Q: The target is ComG operon protein 7, with this sequence: MPTLFFLLLLTLYLLWQVDYYHREQAYLHNQKNLMHLENLLHIGVQKAVTNHEHDFFIRLPIGDVLGERLEDSEGTYKLKATLRNGKERVATFTVSPSGEMLHYKEGD

The binder is a nanobody that starts as: QLQLVESGGGLVQAGGSMRLSCAASGSISNLIMGWHRQAPGKQRELVAAISRGSPYYDDSVKGRFTISRDNTKNTVYLQMNSLKVEDTAVYYCARLNAGYNSEDYWGQGTQVTVSS

The two are predicted to dock like this:
């Protein structure tokens, strides 16, 4: 009578717990990737602010940062951060004549 | 759309030299251009890149390879000296860019084979 019922409930509970662990692992991995991408973008912003006249490519252990200065704009840069695993994030911002970052926006 | 054609590859003995060329269909003066390579069973890796600033080189090729460009000919070069067997790969020319869904413009590649 209740023995099969309890086995069914236990099985459903265990399946639910396995699914929950998989989702949690994916979330933590994604948060680590986002943190590294944000750090790379920060490095790119600092590079643009200090050497605002040129394009650049920076290789670091966690990933790469590529910066392009847009020709038809006044100090506008596009950045791309790329992790070793291929995850990417892009950003756009403008460096004012005084060297300040303006209009920072992530994404396309 | 920028088109890239690699040339100059072939067979060379270890310690030898070779120069690869990448002809572009348009101006490259304001672009970041790079050479990548892919050995059998390995992932494609960036070997060198050239921008308006200082060139970049991978540690495995620094001091042996020199990237350069001729903006009047819309051509990027990779001078490879002191070649090693581990430099054997297909070499690709590409534009590097800072956008999502932006295409890195890859050519067909040129085979470089270094024999001992």
């Amino acid at each position: 009578m209740p023995t099969l019922f309890f086995l069914l409930l236990l099985t459903l509970y265990l399946l639910w717990q396995v699914d929950y662990y998989h989702r949690e692992q994916a979330y933590l991995h994604n948060q680590k990737n986002l943190m590294h991408l944000e750090n790379l973008l920060h490095i790119g912003v600092q590079k643009a602010v200090t050497n605002h006249e040129h394009d650049f490519f920076i290789r670091l252990p966690i990933g790469d940062v590529l910066g392009e200065r847009l020709e038809d704009s006044e100090g506008t840069y596009k950045l791309k951060a790329t992790l070793r695993n291929g995850k990417e994030r892009v950003a756009t911002f403008t460096v004012s004549p005084s060297g300040e970052m303006l209009h920072y926006k992530e994404g396309d | 759309q920028l088109q890239l054609v690699e040339s100059g590859g072939g067979l060379v003995q270890a310690g030898g030299s070779m120069r690869l060329s990448c002809a572009a269909s348009g101006s490259i003066s304001n672009l970041i251009m790079g050479w990548h390579r892919q050995a059998p069973g390995k992932q494609r890796e960036l070997v060198a890149a050239i921008s308006r600033g200082s060139p970049y080189y991978d540690d495995s090729v620094k001091g042996r390879f020199t990237i350069s460009r001729d903006n009047t000919k819309n051509t990027v070069y990779l001078q490879m000296n002191s070649l090693k067997v581990e430099d054997t790969a297909v070499y690709y020319c590409a534009r590097l860019n800072a956008g999502y869904n932006s295409e890195d413009y890859w050519g067909q590649g040129t085979q470089v084979t270094v024999s001992s």

Where do they meet?

A: Mostly on the target's strands, where Phe57 and Leu66 offer hydrophobic surface among charged residues such as Arg59, Glu68 and Lys80. All three of the nanobody's binding loops, CDR1, CDR2 and CDR3, take part. Every structure and outcome here is computed, not measured. Numbering runs sequentially along each chain, with no antibody scheme, and residues are the binder's unless identified as the target's.

Q: Should glutamate in place of Tyr56, in CDR2, be avoided?

A: No, it greatly boosts predicted binding and is carried forward. The tyrosine lies against target Phe57 and Arg59 and hydrogen-bonds to the arginine. Glutamate loses that bond but keeps both neighbours and adds target Ile58, while Ala49 and Ser51 gain contact with target Phe57 and Phe56, respectively. A smaller, negative side chain may suit a spot beside arginine, although no salt bridge appears.

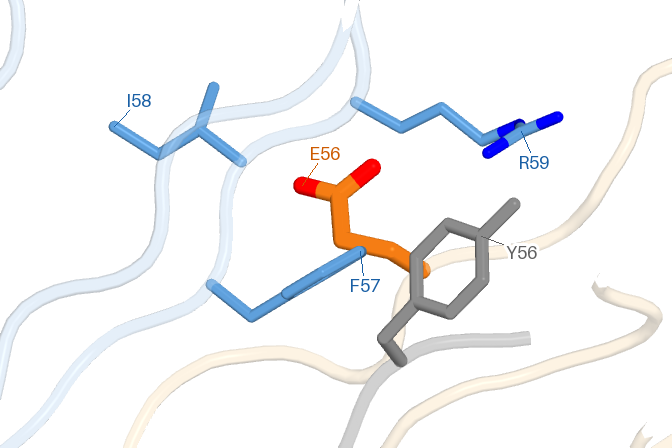
Glutamate (orange) in place of Tyr56 (gray), with target Phe57, Ile58 and Arg59 (blue). Only one of the repeated predictions is pictured each time, with dashes for its possible hydrogen bonds; some don't hold up in repeat predictions, and the text doesn't count them.

Q: Would you expect isoleucine in place of Leu96, glycine in place of Asn97 and proline in place of Tyr100 to help CDR3 engage the target?

A: No, they are expected to hinder engagement compared with the best design so far. Tyr100 rests against target Glu88, Arg89 and Val90 and hydrogen-bonds to that valine's backbone, whereas proline only grazes the target. Position 96 loses target Phe57, and position 97 keeps its backbone hydrogen bond to target Lys80. Lost packing is a plausible cause, but the mutations cannot be judged separately.

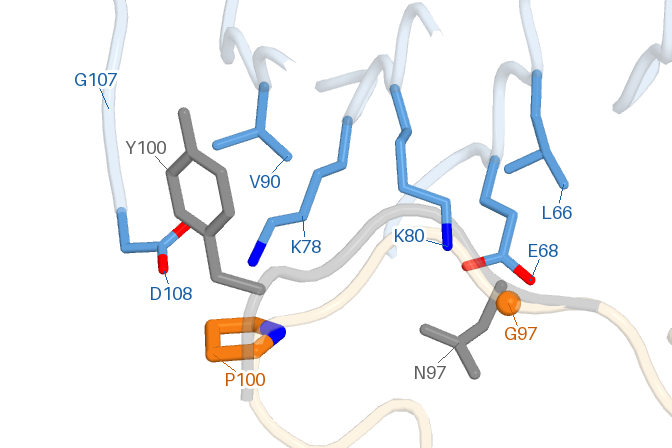
Proline in place of Tyr100 and glycine in place of Asn97, with target residues including Lys78, Lys80, Val90 and Asp108.

Q: With tryptophan in place of Asp58, in CDR2, is binding tighter or looser than in the best design so far?

A: Far looser, the predictions say. Aspartate forms a salt bridge with target Arg59, and with tryptophan the binder cannot be placed reliably. Trading a complementary charge for a bulky ring may be responsible.

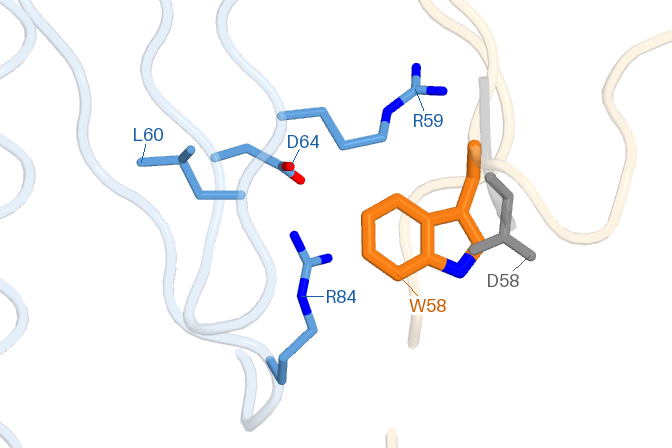
Tryptophan in place of Asp58, with target Arg59, Leu60, Asp64 and Arg84.

Q: Are glycine in place of Ser51, glycine in place of Asn97 and valine in place of Tyr100 likely to harm binding?

A: Yes, the predicted harm is large. Position 51, in CDR2, lets go of target Phe56. Valine touches only target Asp108, apparently too short to fill the tyrosine's place along target residues 88 to 90. Gly97 preserves the backbone bond, though two extra glycines could also make the loops floppier.

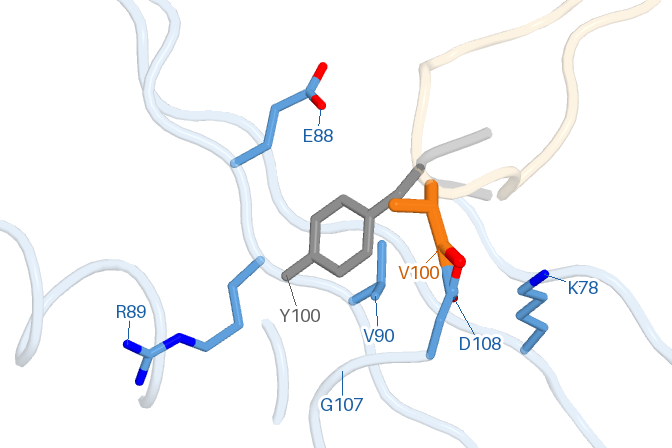
Valine in place of Tyr100, with target residues including Glu88, Arg89, Val90 and Asp108.

Q: Judge proline in place of Ala98, in CDR3: does binding drop?

A: Yes, modelled binding drops. Alanine's backbone hydrogen-bonds to target Glu68. Proline still touches that residue but loses the bond, as fits a residue with no backbone amide hydrogen to donate. Glu56 also slips off target Ile58 and Arg59, so the cost may extend beyond CDR3.

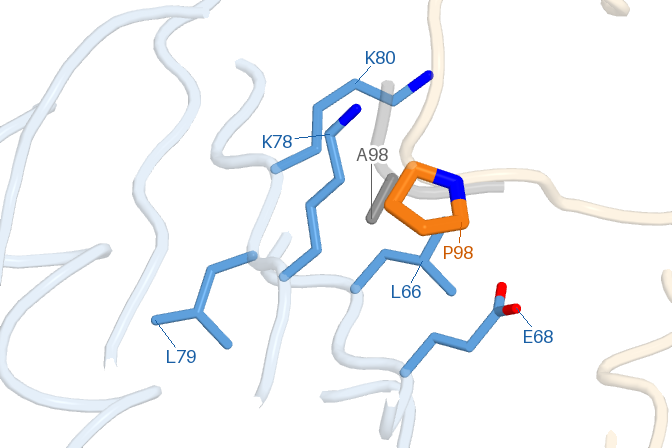
Proline in place of Ala98, with target Leu66, Glu68, Lys78, Leu79 and Lys80.

Q: Is binding enhanced by valine in place of Asn97 and glycine in place of Asn101, both in CDR3?

A: Yes, predicted binding is enhanced, and both join Glu56 in the best design so far. Valine keeps the backbone bond to target Lys80. Where Asn101 only brushes target Asp108, glycine makes a backbone hydrogen bond to target Glu88, and Ile32 gains target Phe57. Glycine's flexibility may let the loop settle, but either mutation could supply the gain.

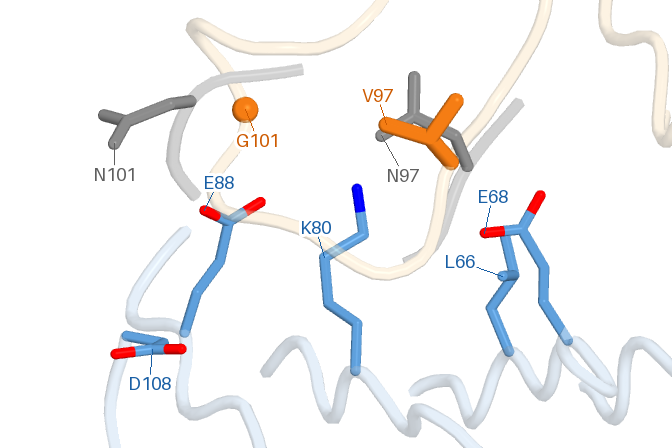
Valine in place of Asn97 and glycine in place of Asn101, with target residues including Lys80, Glu88 and Asp108.

Q: Should glutamate in place of Tyr57 together with serine in place of Ala98 be avoided?

A: Yes, computed binding falls sharply. Tyr57, in CDR2, has only a faint contact with target Arg59 to lose. Serine adds a hydrogen bond to target Glu68 but leaves target Leu79, and Arg95 loses its salt bridge to that same glutamate. Ile32 and Glu56 shed contacts too. One new hydrogen bond apparently cannot repay the wider disturbance.

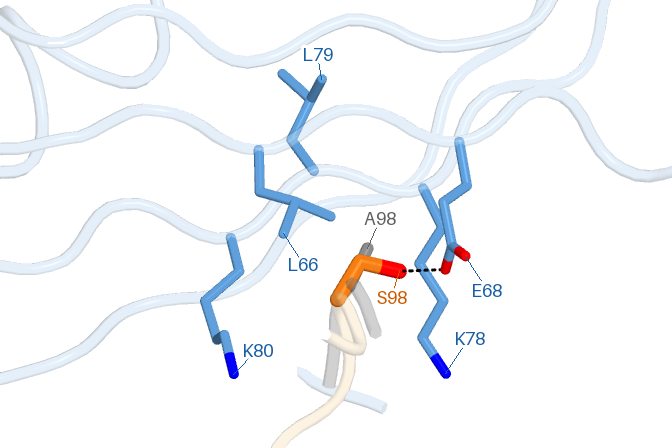
Serine in place of Ala98, with target Leu66, Glu68, Lys78, Leu79 and Lys80.

Q: Would you expect proline in place of Val97 and asparagine in place of Tyr100 to help?

A: No, they are expected to hinder engagement severely. No dependable bound arrangement emerges, so the explanation is tentative. Proline could distort the backbone that bonds to target Lys80, and asparagine lacks the broad ring that covers target Glu88, Arg89, Val90 and Asp108.

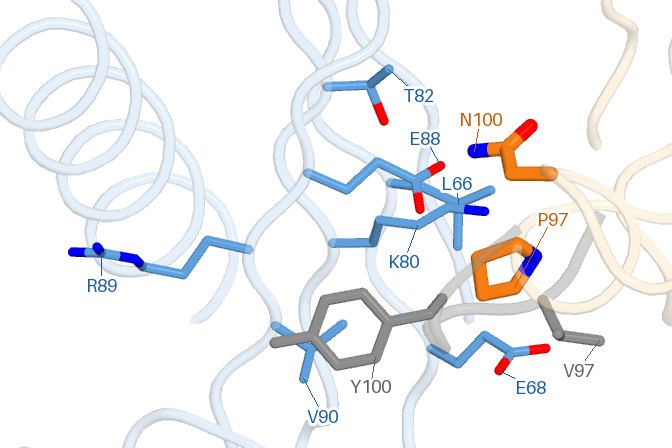
Asparagine in place of Tyr100 and proline in place of Val97, overlaid on the earlier design's pose, with target residues including Lys80, Glu88 and Val90.

Q: Do arginine in place of Tyr57 and glutamate in place of Asp58 make binding tighter or looser?

A: Much looser than the best design so far, by prediction. Neither new residue holds a steady contact, the salt bridge to target Arg59 disappears, and Glu56 loses target Phe57 and Arg59. Glutamate keeps the charge, but it may be too long, or the new arginine may repel the target's.

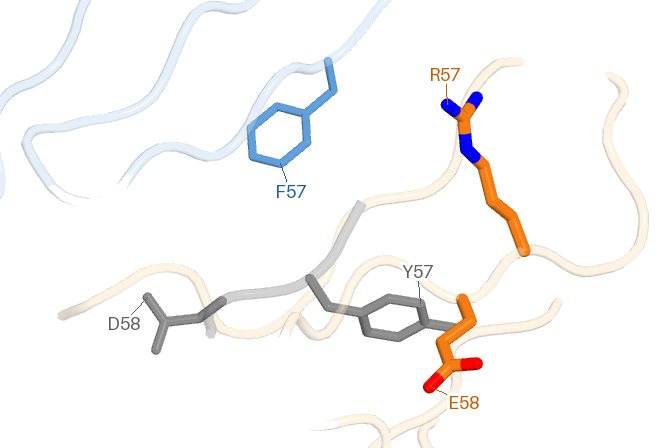
Glutamate in place of Asp58 and arginine in place of Tyr57, with target Phe57 and the old binder overlaid on the new pose.

Q: Are isoleucine in place of Asp58, glutamine in place of Tyr100 and arginine in place of Asp104 likely to be harmful?

A: Yes, they are predicted to be harmful. Asp58's salt bridge to target Arg59 goes, as does the one from Asp104, in CDR3, to target Lys80. Glutamine keeps none of the tyrosine's packing. Any of these losses could contribute.

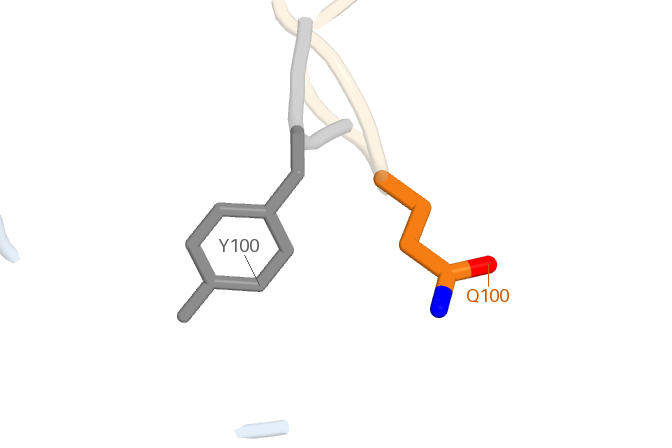
Glutamine in place of Tyr100, with the old binder overlaid on the new pose and no target residue near enough to show.

Q: Judge phenylalanine in place of Leu96: does binding drop?

A: Yes, it drops in the predictions. Leucine touches target Leu66, and phenylalanine keeps that contact while adding target Phe57. That looks like a good hydrophobic match, so the contacts do not explain the result.

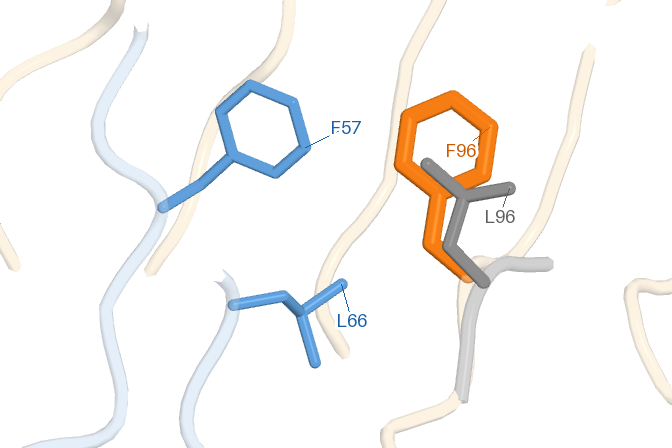
Phenylalanine in place of Leu96, with target Phe57 and Leu66.

Q: Is binding enhanced by arginine in place of Val97 and proline in place of Ala98?

A: No, modelled binding is greatly diminished. Arginine forms a salt bridge with target Glu68, and proline packs broadly. However, these positions lose their backbone bonds to target Lys80 and Glu68, Gly101 loses its bond to target Glu88, and Asp104 loses its salt bridge. This suggests that the loop's backbone fit matters more than extra side-chain contacts.

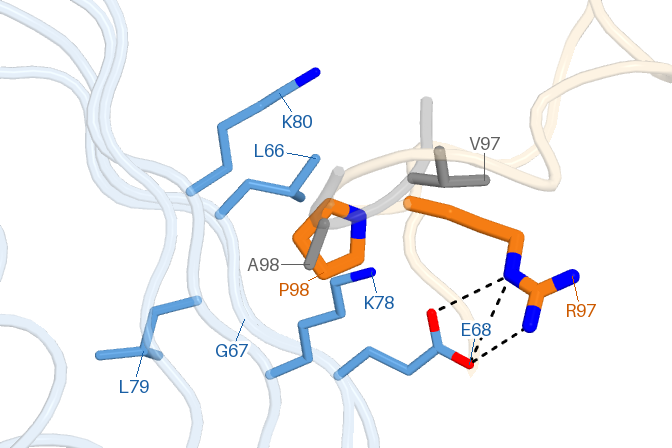
Proline in place of Ala98 and arginine in place of Val97, with target residues including Leu66, Glu68, Lys78 and Lys80.

Q: Should the combination of arginine in place of Asn30, lysine in place of Ile32 and asparagine in place of Gly101 be avoided?

A: Yes, predicted binding falls steeply, and the binder's position becomes uncertain. In CDR1, Asn30 only skims target Asp55, but Ile32 sits against target Asp55, Phe57 and Leu66, a largely hydrophobic spot that may tolerate lysine's charge poorly. Restoring Asn101 may also cost the backbone bond to target Glu88.

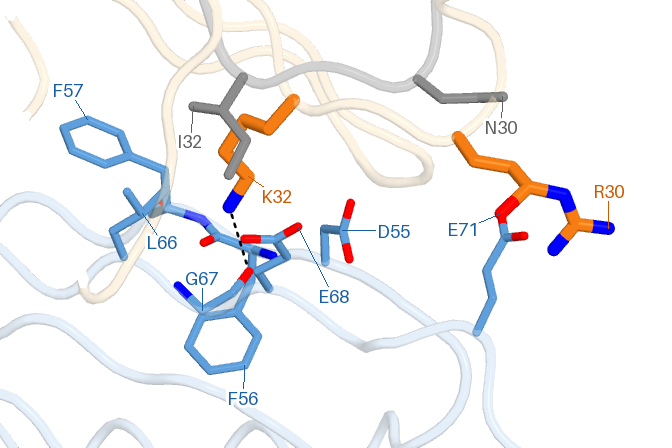
Lysine in place of Ile32 and arginine in place of Asn30, with target residues including Asp55, Phe57, Leu66 and Glu71.

Q: Would you expect tyrosine in place of Glu56 and arginine in place of Val97 to help?

A: No, engagement is expected to suffer badly. Tyrosine touches target Phe57 and Arg59 as glutamate does, and arginine adds a salt bridge to target Glu68 while keeping its backbone bond. Yet framework residue Leu46 loses target Arg59, Ala49 loses target Phe57, and Ala98 loses its packing against target Glu68. Undoing the earlier gain at position 56 probably contributes, though arginine may share the blame.

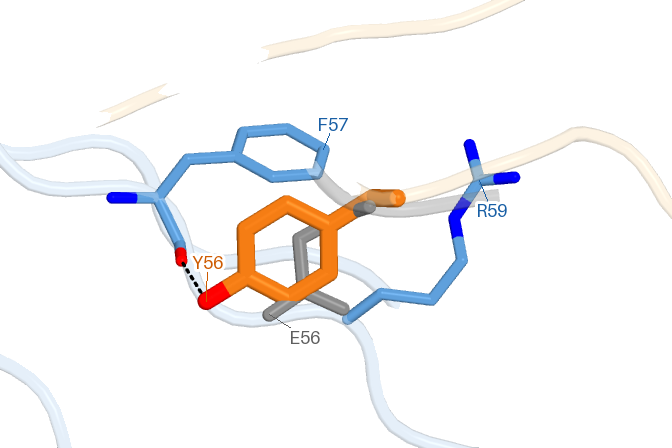
Tyrosine in place of Glu56, with target Phe57 and Arg59.

Q: With valine in place of Ile32, aspartate in place of Gly53 and phenylalanine in place of Leu96, is binding tighter or looser?

A: Predicted binding is tighter than in the best design so far, and all three are kept. Gly53, in CDR2, has no stable partner, whereas aspartate forms a salt bridge with target Lys47. Valine retains isoleucine's contacts and adds target Phe56, and phenylalanine adds target Phe57. Asn30 and Arg95 gain bonds to target Asp55, although Asp104 loses its salt bridge. Since Phe96 alone is unfavorable, the gain probably comes from the other mutations or from how they fit together.

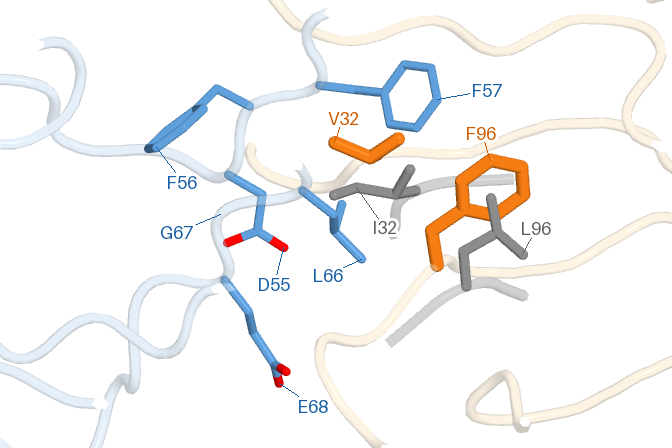
Valine in place of Ile32 and phenylalanine in place of Leu96, with target residues including Asp55, Phe56, Phe57 and Leu66.

Q: Is aspartate in place of Gly99, in CDR3, likely to be harmful?

A: No, it is predicted to be about neutral, and it is not kept. The backbone bond to target Lys80 persists, and a salt bridge to target Lys78 appears. The cost of pulling water away from those charges may cancel the benefit.

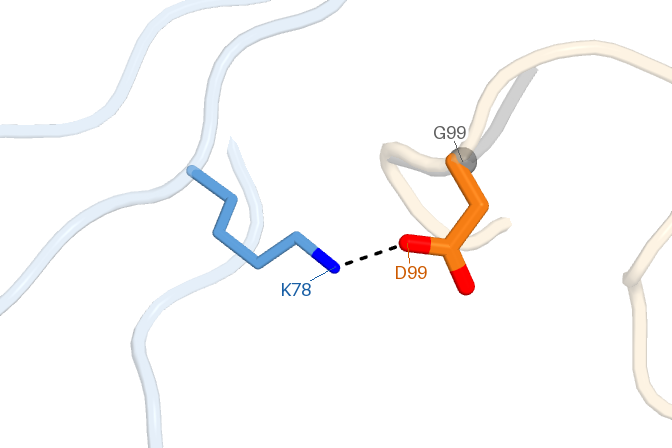
Aspartate in place of Gly99, with target Lys78.

Q: Which design is best overall?

A: The one carrying Val32, Asp53, Glu56, Phe96, Val97 and Gly101. It is predicted to bind far better than the start, with moderate confidence in its modelled interface. Its sequence is: QLQLVESGGGLVQAGGSMRLSCAASGSISNLVMGWHRQAPGKQRELVAAISRDSPEYDDSVKGRFTISRDNTKNTVYLQMNSLKVEDTAVYYCARFVAGYGSEDYWGQGTQVTVSS

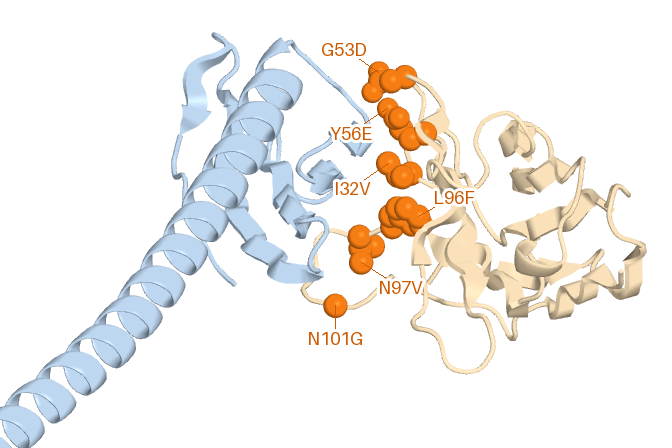
The final complex, with the target pale blue, the binder pale orange and side chains that differ from the start as orange spheres.

Q: What does this target want from a binder?

A: The predictions favor an acidic CDR2, with Glu56 and Asp58 beside target Arg59 and Asp53 facing target Lys47. Single mutations support the first two, while Asp53 succeeds only as part of a group. Over target Phe57 and Leu66, they favor hydrophobic side chains at positions 32 and 96, with the best size apparently depending on the surrounding mutations.

In CDR3, they favor backbone hydrogen bonds from Val97, Ala98, Gly99 and Gly101 to target Glu68, Lys80 and Glu88, with Arg95 paired to target Asp55 and Glu68. Tyrosine's ring seems valuable at position 100: every design replacing it fares worse, though each has other mutations too.

The predictions argue against proline at 98, replacing Asp58, and the combinations that add positive charge at 30, 32, 57, 97 or 104. An extra salt bridge or hydrogen bond does not assure better predicted binding, so weigh each new contact against those lost elsewhere.